A glutamate in a surface loop stood out at this site on the target, a calcineurin-like phosphoesterase superfamily protein from an unclassified Butyrivibrio. The starting nanobody met it with an arginine and a cluster of aromatic rings. All structures and binding outcomes here were computed, not measured.

Target sequence: MNYYTSDLHFECQEIFDRTNRPFKDLDEMKDVIIRNINETVSPNDTLYILGDIACADYDPTIELKEMNCAKVLIKGNHDARWMHHRHFRHQFEEIHSIKAVRENDTKIVLCHYPLAEWDGYWKGYWHFYGHIHNSTEGASLIMSKIKRTVNVGVDVNEFKPKTAAELMNIRKD

Starting binder: DVQLQESGGGLVQAGGSLRLSCAASGSTSPIVFAGWWRQAPGKEREFVARISSDGVTKLADSVKGRFTISIDSAENTLALQMNRLKPEDTAVYYCFAFIRGLYWGQGTQVTVSS

Structure prediction before any mutation:
């Protein structure tokens, strides 16, 4: 089974404060997010992380090793510096900038950034994205008007990874 | 530090069989899940198979019915039985194992001649 999440932002005080994450501190947030992953995603499942795992200057390899599941990275703007770190890259079965996956007799286009149109848009294919967190303005307003788009970021998903079925149910028209 | 040692690659004629093995060393922790990827010259890496410690398997559609993956938790070893091999199965096969983190082998060449 595939699970989706994004924008964990481990060790990022600025994001923690700006998004009003409901934790005591960065360490509690990390422990809860990793626990949620391990309680939800099994070794038989695949976790798709749509980018921004940690603060841009923090290597999250230790945290990735604590997640007992197969992982696929869809790169975000904070992950680019880690592409030169072999131990980071090796924690993923695949690394992409954009990827289409088959789910529930449809396809989902995965990208860290919200897209206004994607491959298969006119065929009724879905788009999962991150990046904008719990913002209520700018791109968030635009995406709210585009059908079959879902924000998979932790800030809008109870800090838990979700299945495609759960995420699509959030965005019922 | 965990090291993965692959063996069993080689040259085989189409329709033949090979058995790949992968042994994990440098840790007493059990394998949580493990599997194989492959890469043919000039092509992207391709998922082949995965098995979790509870015995649940996943195989790529291109190898279903021909390849079988197994794990020996007591020996921390992984095996890929490859039957009815085709020229398109020619690739470098990389084992991977999750043992408090994901580790990769160096790869073993499999060549299937027509």
């Amino acid at each position: 089974m595939n699970y989706y999440t994004s924008d964990l932002h481990f060790e990022c005080q600025e994001i923690f404060d700006r998004t009003n994450r409901p934790f005591k501190d960065l360490d509690e947030m990390k422990d809860v997010i990793i626990r949620n992953i391990n309680e939800t995603v099994s070794p038989n499942d695949t976790l798709y992380i749509l980018g921004d795992i940690a603060c841009a200057d923090y290597d999250p390899t230790i945290e990735l090793k604590e997640m007992n599941c197969a992982k696929v990275l869809i790169k975000g703007n904070h992950d680019a510096r880690w592409m030169h770190h072999r131990h980071f890259r090796h924690q993923f079965e695949e690394i992409h900038s954009i990827k289409a996956v088959r789910e529930n007799d449809t396809k989902i286009v995965l990208c860290h950034y919200p897209l206004a149109e994607w491959d298969g848009y006119w065929k009724g294919y879905w788009h999962f994205y991150g990046h904008i967190h719990n913002s209520t303005e700018g791109a968030s307003l635009i995406m709210s008007k585009i059908k079959r788009t879902v924000n998979v970021g932790v800030d809008v998903n109870e800090f838990k990874p979700k299945t495609a079925a759960e995420l699509m149910n959030i965005r019922k028209d | 530090d965990v090291q993965l040692q692959e063996s069993g690659g080689g040259l085989v004629q189409a329709g033949g069989s090979l058995r790949l093995s992968c042994a994990a060393s440098g840790s007493t922790s059990p394998i949580v899940f493990a599997g194989w990827w492959r890469q043919a010259p000039g092509k992207e890496r391709e998922f082949v198979a995965r098995i979790s410690s509870d015995g649940v398997t996943k195989l790529a559609d291109s190898v279903k019915g021909r390849f079988t993956i197994s794990i020996d938790s007591a020996e921390n070893t992984l095996a890929l039985q490859m039957n009815r091999l085709k020229p398109e199965d020619t690739a470098v096969y990389y084992c991977f194992a999750f043992i408090r983190g994901l580790y990769w082998g160096q790869g073993t060449q499999v060549t299937v001649s027509s």

Numbering runs sequentially along each chain, without an antibody scheme. The glutamate, target Glu93, formed a salt bridge with binder Arg50 and lay against binder Trp37, Phe96 and Trp104. Among the binder's loops, CDR1 covered target Pro43, CDR2 met target Asn44, and CDR3 reached target Lys65, Asn68 and Gln91. Each variant was made from, and compared with, the parent sequence, meaning the best binder up to that point.

## Variant 1: p.Arg100Asn

Arg100, in CDR3, only grazed target Lys65. The p.Arg100Asn edit severely compromised predicted affinity. Asn100 made no lasting contact, and the interface shifted: binder Phe98 left target Lys65, while framework Arg45 and Phe47 reached target Arg89 and Glu93. Position 100 may therefore have influenced how the whole binder sat.

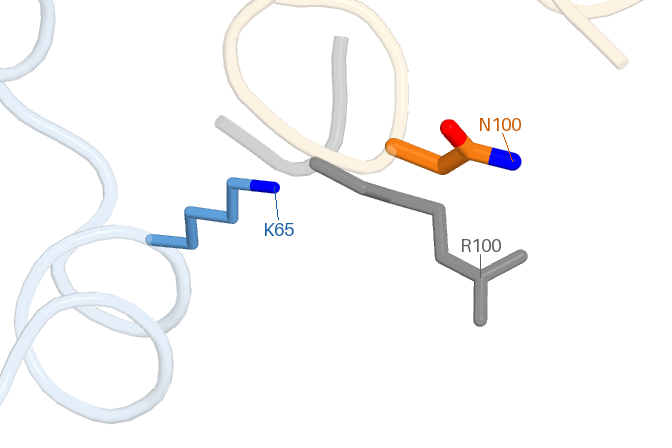
The p.Arg100Asn edit beside target Lys65, with the old side chain gray, the new one orange and the target residue blue. Throughout, dashed lines are the polar contacts of just the one model drawn; the text follows the consensus of the predictions, so the two can differ.

## Variant 2: p.Gly101Val

Binder Gly101 brushed target Lys65 and Gln91. Modelling suggested that p.Gly101Val greatly loosened binding. No reliable placement emerged. Glycine takes little room and allows unusual backbone angles, and CDR3 may have needed either property.

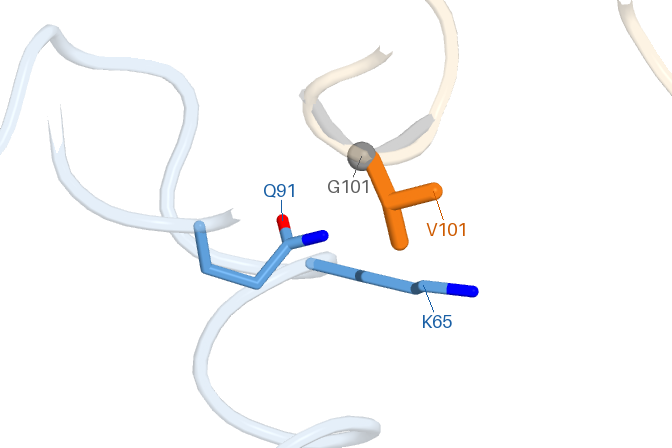
The p.Gly101Val edit laid onto the parent's pose, near target Lys65 and Gln91.

## Variant 3: p.Arg50Ala, p.Gly101Gln, p.Leu102Arg

Besides its salt bridge, binder Arg50 hydrogen-bonded to target Thr46 and the Asn44 backbone. Binder Leu102, next to Gly101, held target Gln91 through packing and a backbone hydrogen bond. This variant was predicted to bind far worse. Its position was uncertain, and although losing the salt bridge was a plausible cause, the edits could not be separated.

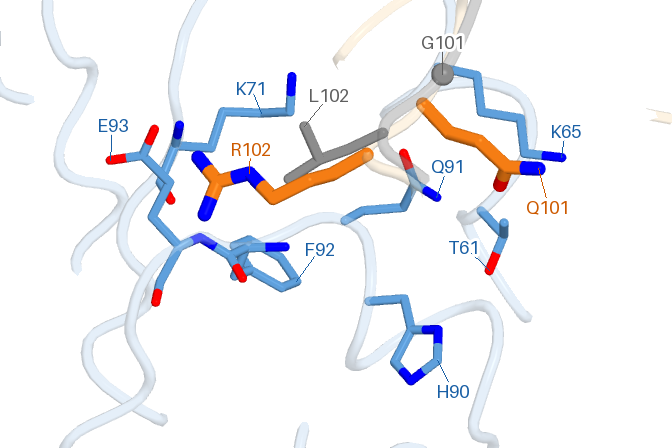
The p.Leu102Arg and p.Gly101Gln edits on the parent's pose, with target Lys65, His90, Gln91 and Glu93.

## Variant 4: p.Asp54Arg, p.Phe96Ile

Binder Asp54 lightly touched target Asn44, and binder Phe96 rested against target Glu93. With both edits, predicted binding weakened sharply. No dependable complex was available to show whether the charge reversal or the missing ring mattered more.

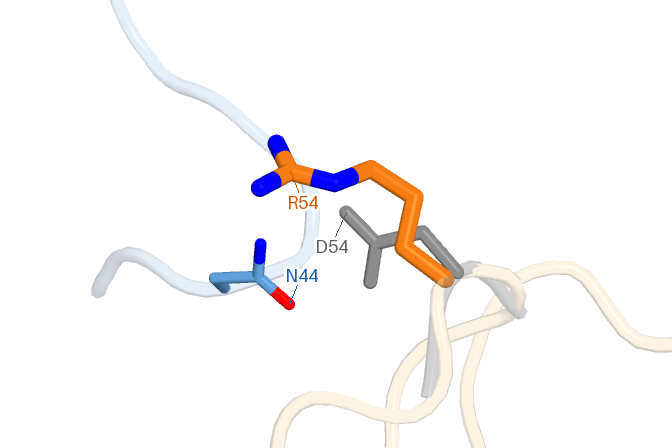
The p.Asp54Arg edit overlaid on the parent's pose, beside target Asn44.

## Variant 5: p.Gly101Ile

This edit again replaced the glycine that skimmed target Lys65 and Gln91. It left the nanobody a much weaker predicted binder. The variant found no settled orientation. Isoleucine, like valine, branches close to the backbone and probably crowded or strained the loop.

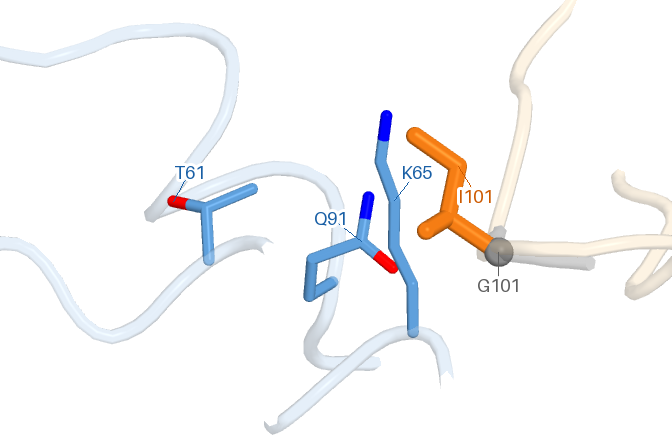
The p.Gly101Ile edit on the parent's pose, with target Thr61, Lys65 and Gln91.

## Variant 6: p.Arg100Ser, p.Leu102Ile

Binder Arg100 sat at the edge of target Lys65, and binder Leu102 engaged target Gln91. Once both edits were in the sequence, computed affinity was far lower. The model was too uncertain to explain the loss through contacts.

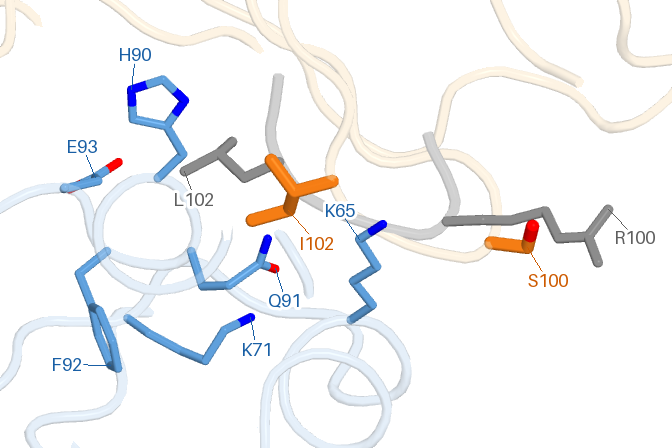
The p.Leu102Ile and p.Arg100Ser edits with target Lys65, His90 and Gln91.

## Variant 7: p.Val32Met, p.Arg100Asn

Val32, in CDR1, leaned on target Pro43, while binder Arg100 scarcely reached target Lys65. The pair boosted predicted affinity, and this variant became the parent sequence.

Met32 kept target Pro43 and extended to target Asn68. Much of the shift seen in variant 1 recurred, with binder Arg45 hydrogen-bonding to the target Arg89 backbone and binder Phe47 covering target Glu93 and Glu94. Only position 32 distinguished these two variants, so methionine made the difference, probably because its longer, flexible side chain bridged two target loops.

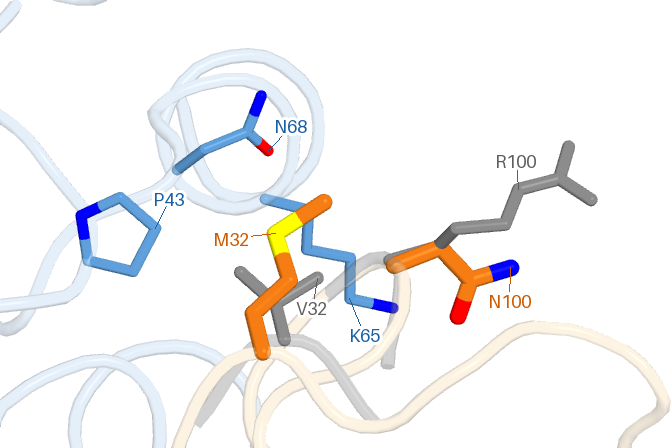
The p.Val32Met and p.Arg100Asn edits with target Pro43, Lys65 and Asn68.

## Variant 8: p.Met32Val, p.Phe98His, p.Gly101Ser

Binder Met32 spanned target Pro43 and Asn68, binder Phe98 also met that asparagine, and Gly101 remained near target Lys65 and Gln91. The modelled complex suggested much looser binding. His98 hydrogen-bonded to target Asn68, but Val32 no longer reached it, and binder Phe33 lost target Pro43. Ser101 merely brushed target Lys65. The new bond apparently could not offset changes that included restoring variant 1's pairing of Val32 and Asn100.

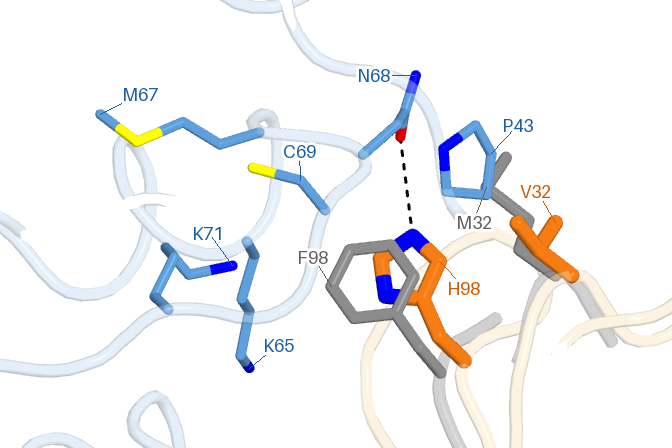
The p.Phe98His and p.Met32Val edits with target Pro43, Lys65 and Asn68.

## Variant 9: p.Val56Ile, p.Gly101Leu

Binder Val56 lay against target Asn44, and Gly101 made glancing contact with target Lys65 and Gln91. The variant was expected to bind far worse. It could not be placed reliably. Earlier glycine replacements made Leu101 the likelier cause, without clearing Ile56.

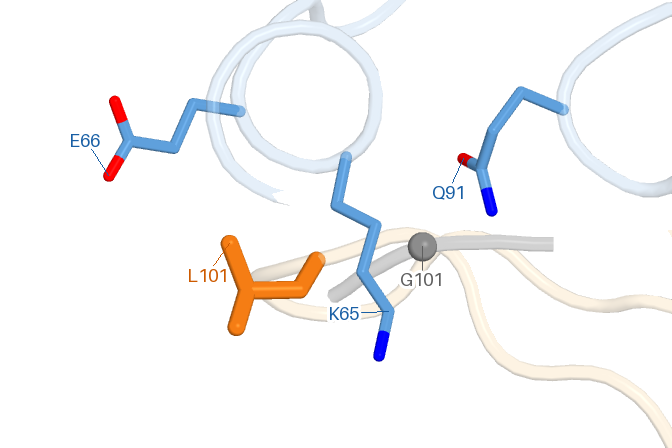
The p.Gly101Leu edit with target Lys65, Glu66 and Gln91.

## Variant 10: p.Asp54Thr, p.Phe98His, p.Gly101Arg

Binder Asp54 now hydrogen-bonded to target Asn44, Phe98 touched target Asn68, and Gly101 bordered target Lys65 and Gln91. With these edits, modelled binding weakened greatly. No clear arrangement emerged. Arginine may have crowded CDR3 or repelled the target lysine, though the other edits could have contributed.

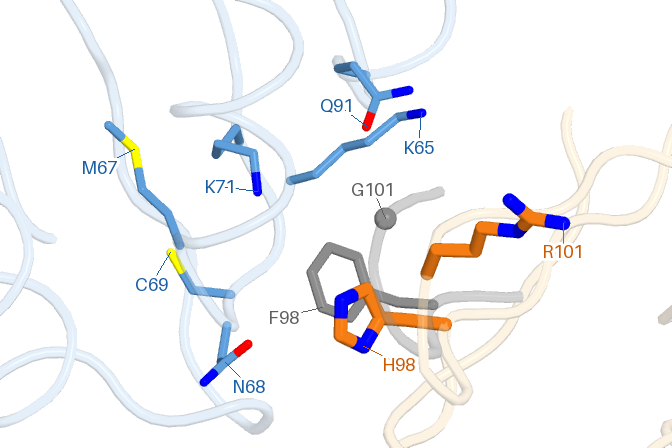
The p.Phe98His and p.Gly101Arg edits on the parent's pose, near target Lys65, Asn68 and Gln91.

## Variant 11: p.Arg50Gln, p.Phe98Leu

Binder Arg50 linked target Thr46, Ala70 and Glu93, while Phe98 rested on target Asn68. The edits left a far weaker binder in the prediction. Its contacts were unresolved. Glutamine can hydrogen-bond but lacks arginine's reach and charge, so the missing salt bridge was again a reasonable suspect.

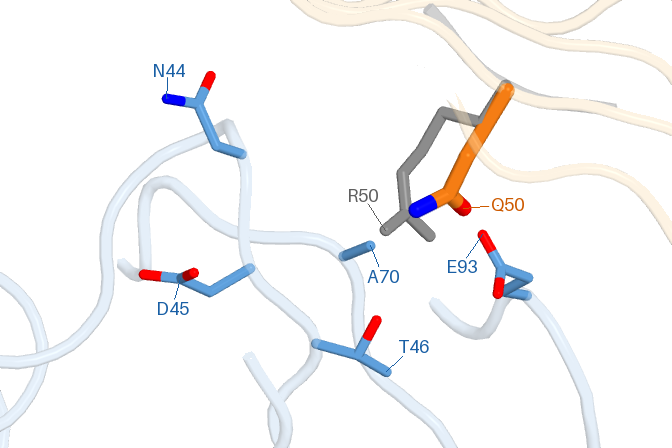
The p.Arg50Gln edit on the parent's pose, with target Thr46, Ala70 and Glu93.

## Variant 12: p.Phe98Trp, p.Asn100His

Binder Phe98 contacted target Asn68, and Asn100 grazed target Lys65. Once both were replaced, predicted affinity was about unchanged, and the parent sequence was kept. Trp98 spread over target Lys65, Met67, Asn68 and Lys71 and hydrogen-bonded to the asparagine, while His100 stayed peripheral. The broader contact brought no evident gain, perhaps because stripping water from polar groups offset the added packing.

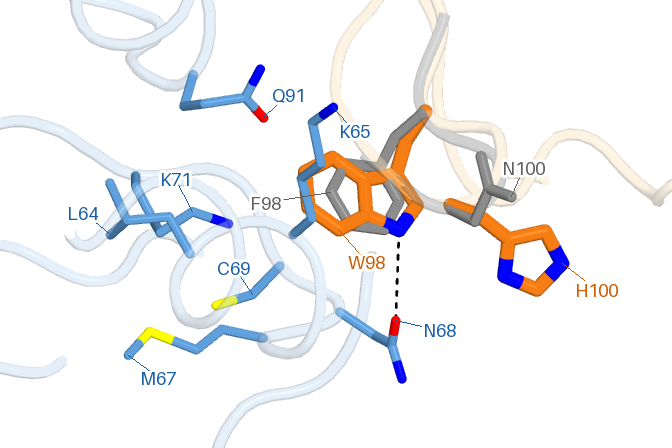
The p.Phe98Trp and p.Asn100His edits with target Lys65, Met67, Asn68 and Lys71.

## Variant 13: p.Met32Val, p.Asp54Thr

Binder Met32 bridged target Pro43 and Asn68, and Asp54 hydrogen-bonded to target Asn44. These edits badly compromised computed affinity. No trustworthy complex resulted, but the outcome matched the other variants that combined Val32 with Asn100. Threonine's share remained unknown.

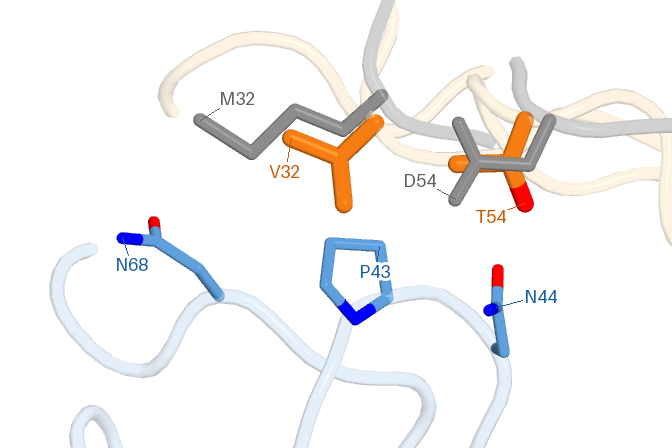
The p.Met32Val and p.Asp54Thr edits on the parent's pose, with target Pro43, Asn44 and Asn68.

## Variant 14: p.Ser52Asp

Ser52, in CDR2, nestled against target Asn44 and hydrogen-bonded to it. Modelling suggested that p.Ser52Asp loosened binding drastically. The new contacts could not be determined. A larger, charged carboxylate probably fitted poorly here, since it could not donate a hydrogen bond as the hydroxyl could and lay close to binder Asp54.

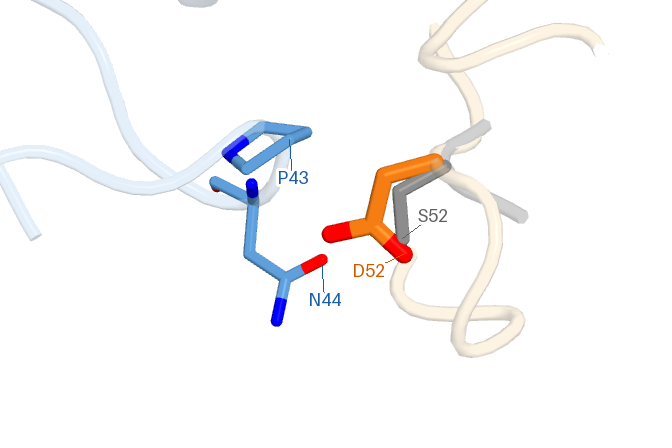
The p.Ser52Asp edit laid onto the parent's pose, beside target Pro43 and Asn44.

## Variant 15: p.Leu102Ile

Binder Leu102 still lay against target Gln91 and bonded to it through the backbone. The variant was predicted to bind better and became the parent sequence.

Ile102 exchanged those contacts for packing against target His90. Binder Trp37 also reached that histidine and Trp104 gained target Arg86, although Phe47 lost target Glu94. The altered branching may have seated the framework rings better. The same edit had appeared in variant 6, so that predicted loss probably reflected Ser100 or the different parent.

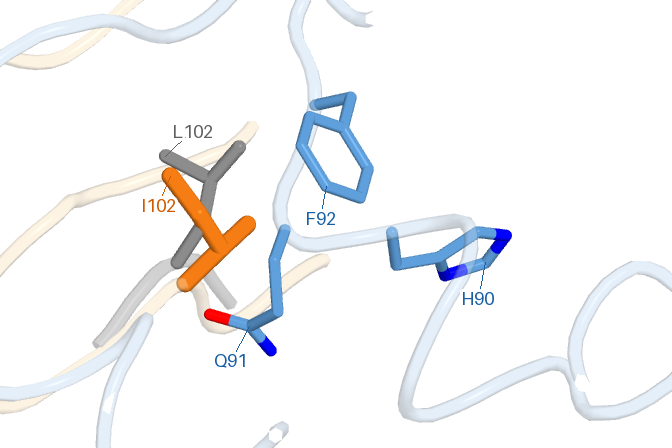
The p.Leu102Ile edit with target His90, Gln91 and Phe92.

## Variant 16: p.Ser29Phe, p.Ile99Phe, p.Ile102Tyr

Binder Ser29 and Ile99 had no persistent target contacts, whereas Ile102 touched target His90. With these edits, predicted binding improved, and all three entered the parent sequence.

Tyr102 settled against target Gln91, but neither new phenylalanine steadily engaged the target. Binder Trp37 moved from target His90 to Glu93, Phe98 lost target Asn68, and Trp104 lost target Arg86. These contacts did not clearly explain the gain, which could have come from the tyrosine or from changes in loop shape.

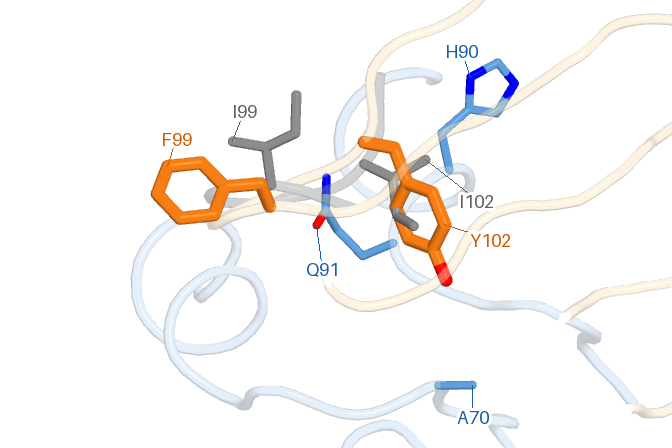
The p.Ile102Tyr and p.Ile99Phe edits with target Ala70, His90 and Gln91.

## Variant 17: p.Ser52Asp, p.Asp54Phe, p.Gly101Ser

Binder Ser52 and Asp54 both hydrogen-bonded to target Asn44, and Gly101 just reached target Lys65. Once the edits were in place, expected affinity was far lower. The binder had no well-defined position. Disrupted bonding to the asparagine was a likely contributor, given the result for p.Ser52Asp alone.

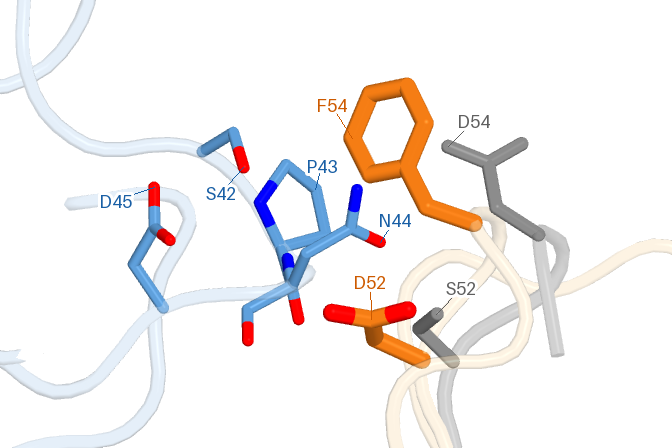
The p.Ser52Asp and p.Asp54Phe edits on the parent's pose, near target Pro43, Asn44 and Asp45.

## What the predictions favored

Variant 16 was the best design overall and was predicted to bind far better than the starting nanobody. It carried p.Ser29Phe, p.Val32Met, p.Ile99Phe, p.Arg100Asn and p.Leu102Tyr.

Final binder: DVQLQESGGGLVQAGGSLRLSCAASGSTFPIMFAGWWRQAPGKEREFVARISSDGVTKLADSVKGRFTISIDSAENTLALQMNRLKPEDTAVYYCFAFFNGYYWGQGTQVTVSS

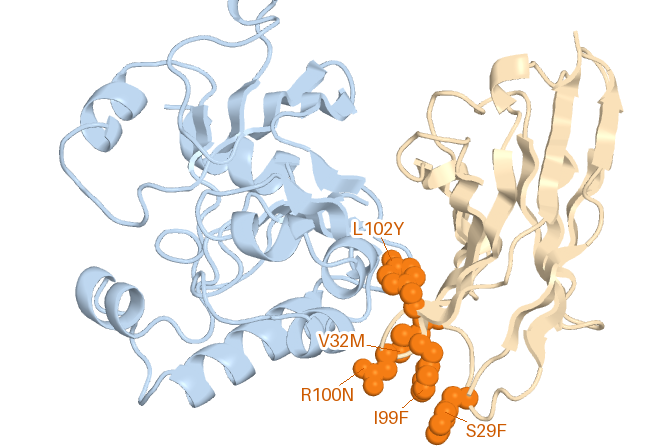
The whole final complex, with the target pale blue, the binder pale orange and side chains that differ from the start as orange spheres.

The predictions favored a binder that met target Glu93 with positive charges, from Arg50 and Lys58, and aromatic rings, from Trp37 and Phe47. The framework also supplied Trp104 against target His90, and Arg45, which hydrogen-bonded to that histidine and the backbone of target Arg89 and Phe92. Around target Asn44, the favored design kept small polar side chains at binder positions 52 and 54, with Val56 alongside. Many of these roles rested on modelled contacts alone.

The best-supported gains came from nonpolar fit. Methionine at binder position 32 reached target Pro43 and Asn68, beside Phe33 on target Pro43, Cys69 and Ala70. At binder position 102, facing target His90 and Gln91, isoleucine outperformed leucine as a single edit, and tyrosine did better still in company with Phe29 and Phe99. Binder position 98 accommodated phenylalanine or, alongside His100, tryptophan.

The predictions argued against replacing binder Gly101, putting aspartate at position 52, or pairing Asn100 with Val32. They also disfavored removing Arg50, although that change was only ever tested together with other edits.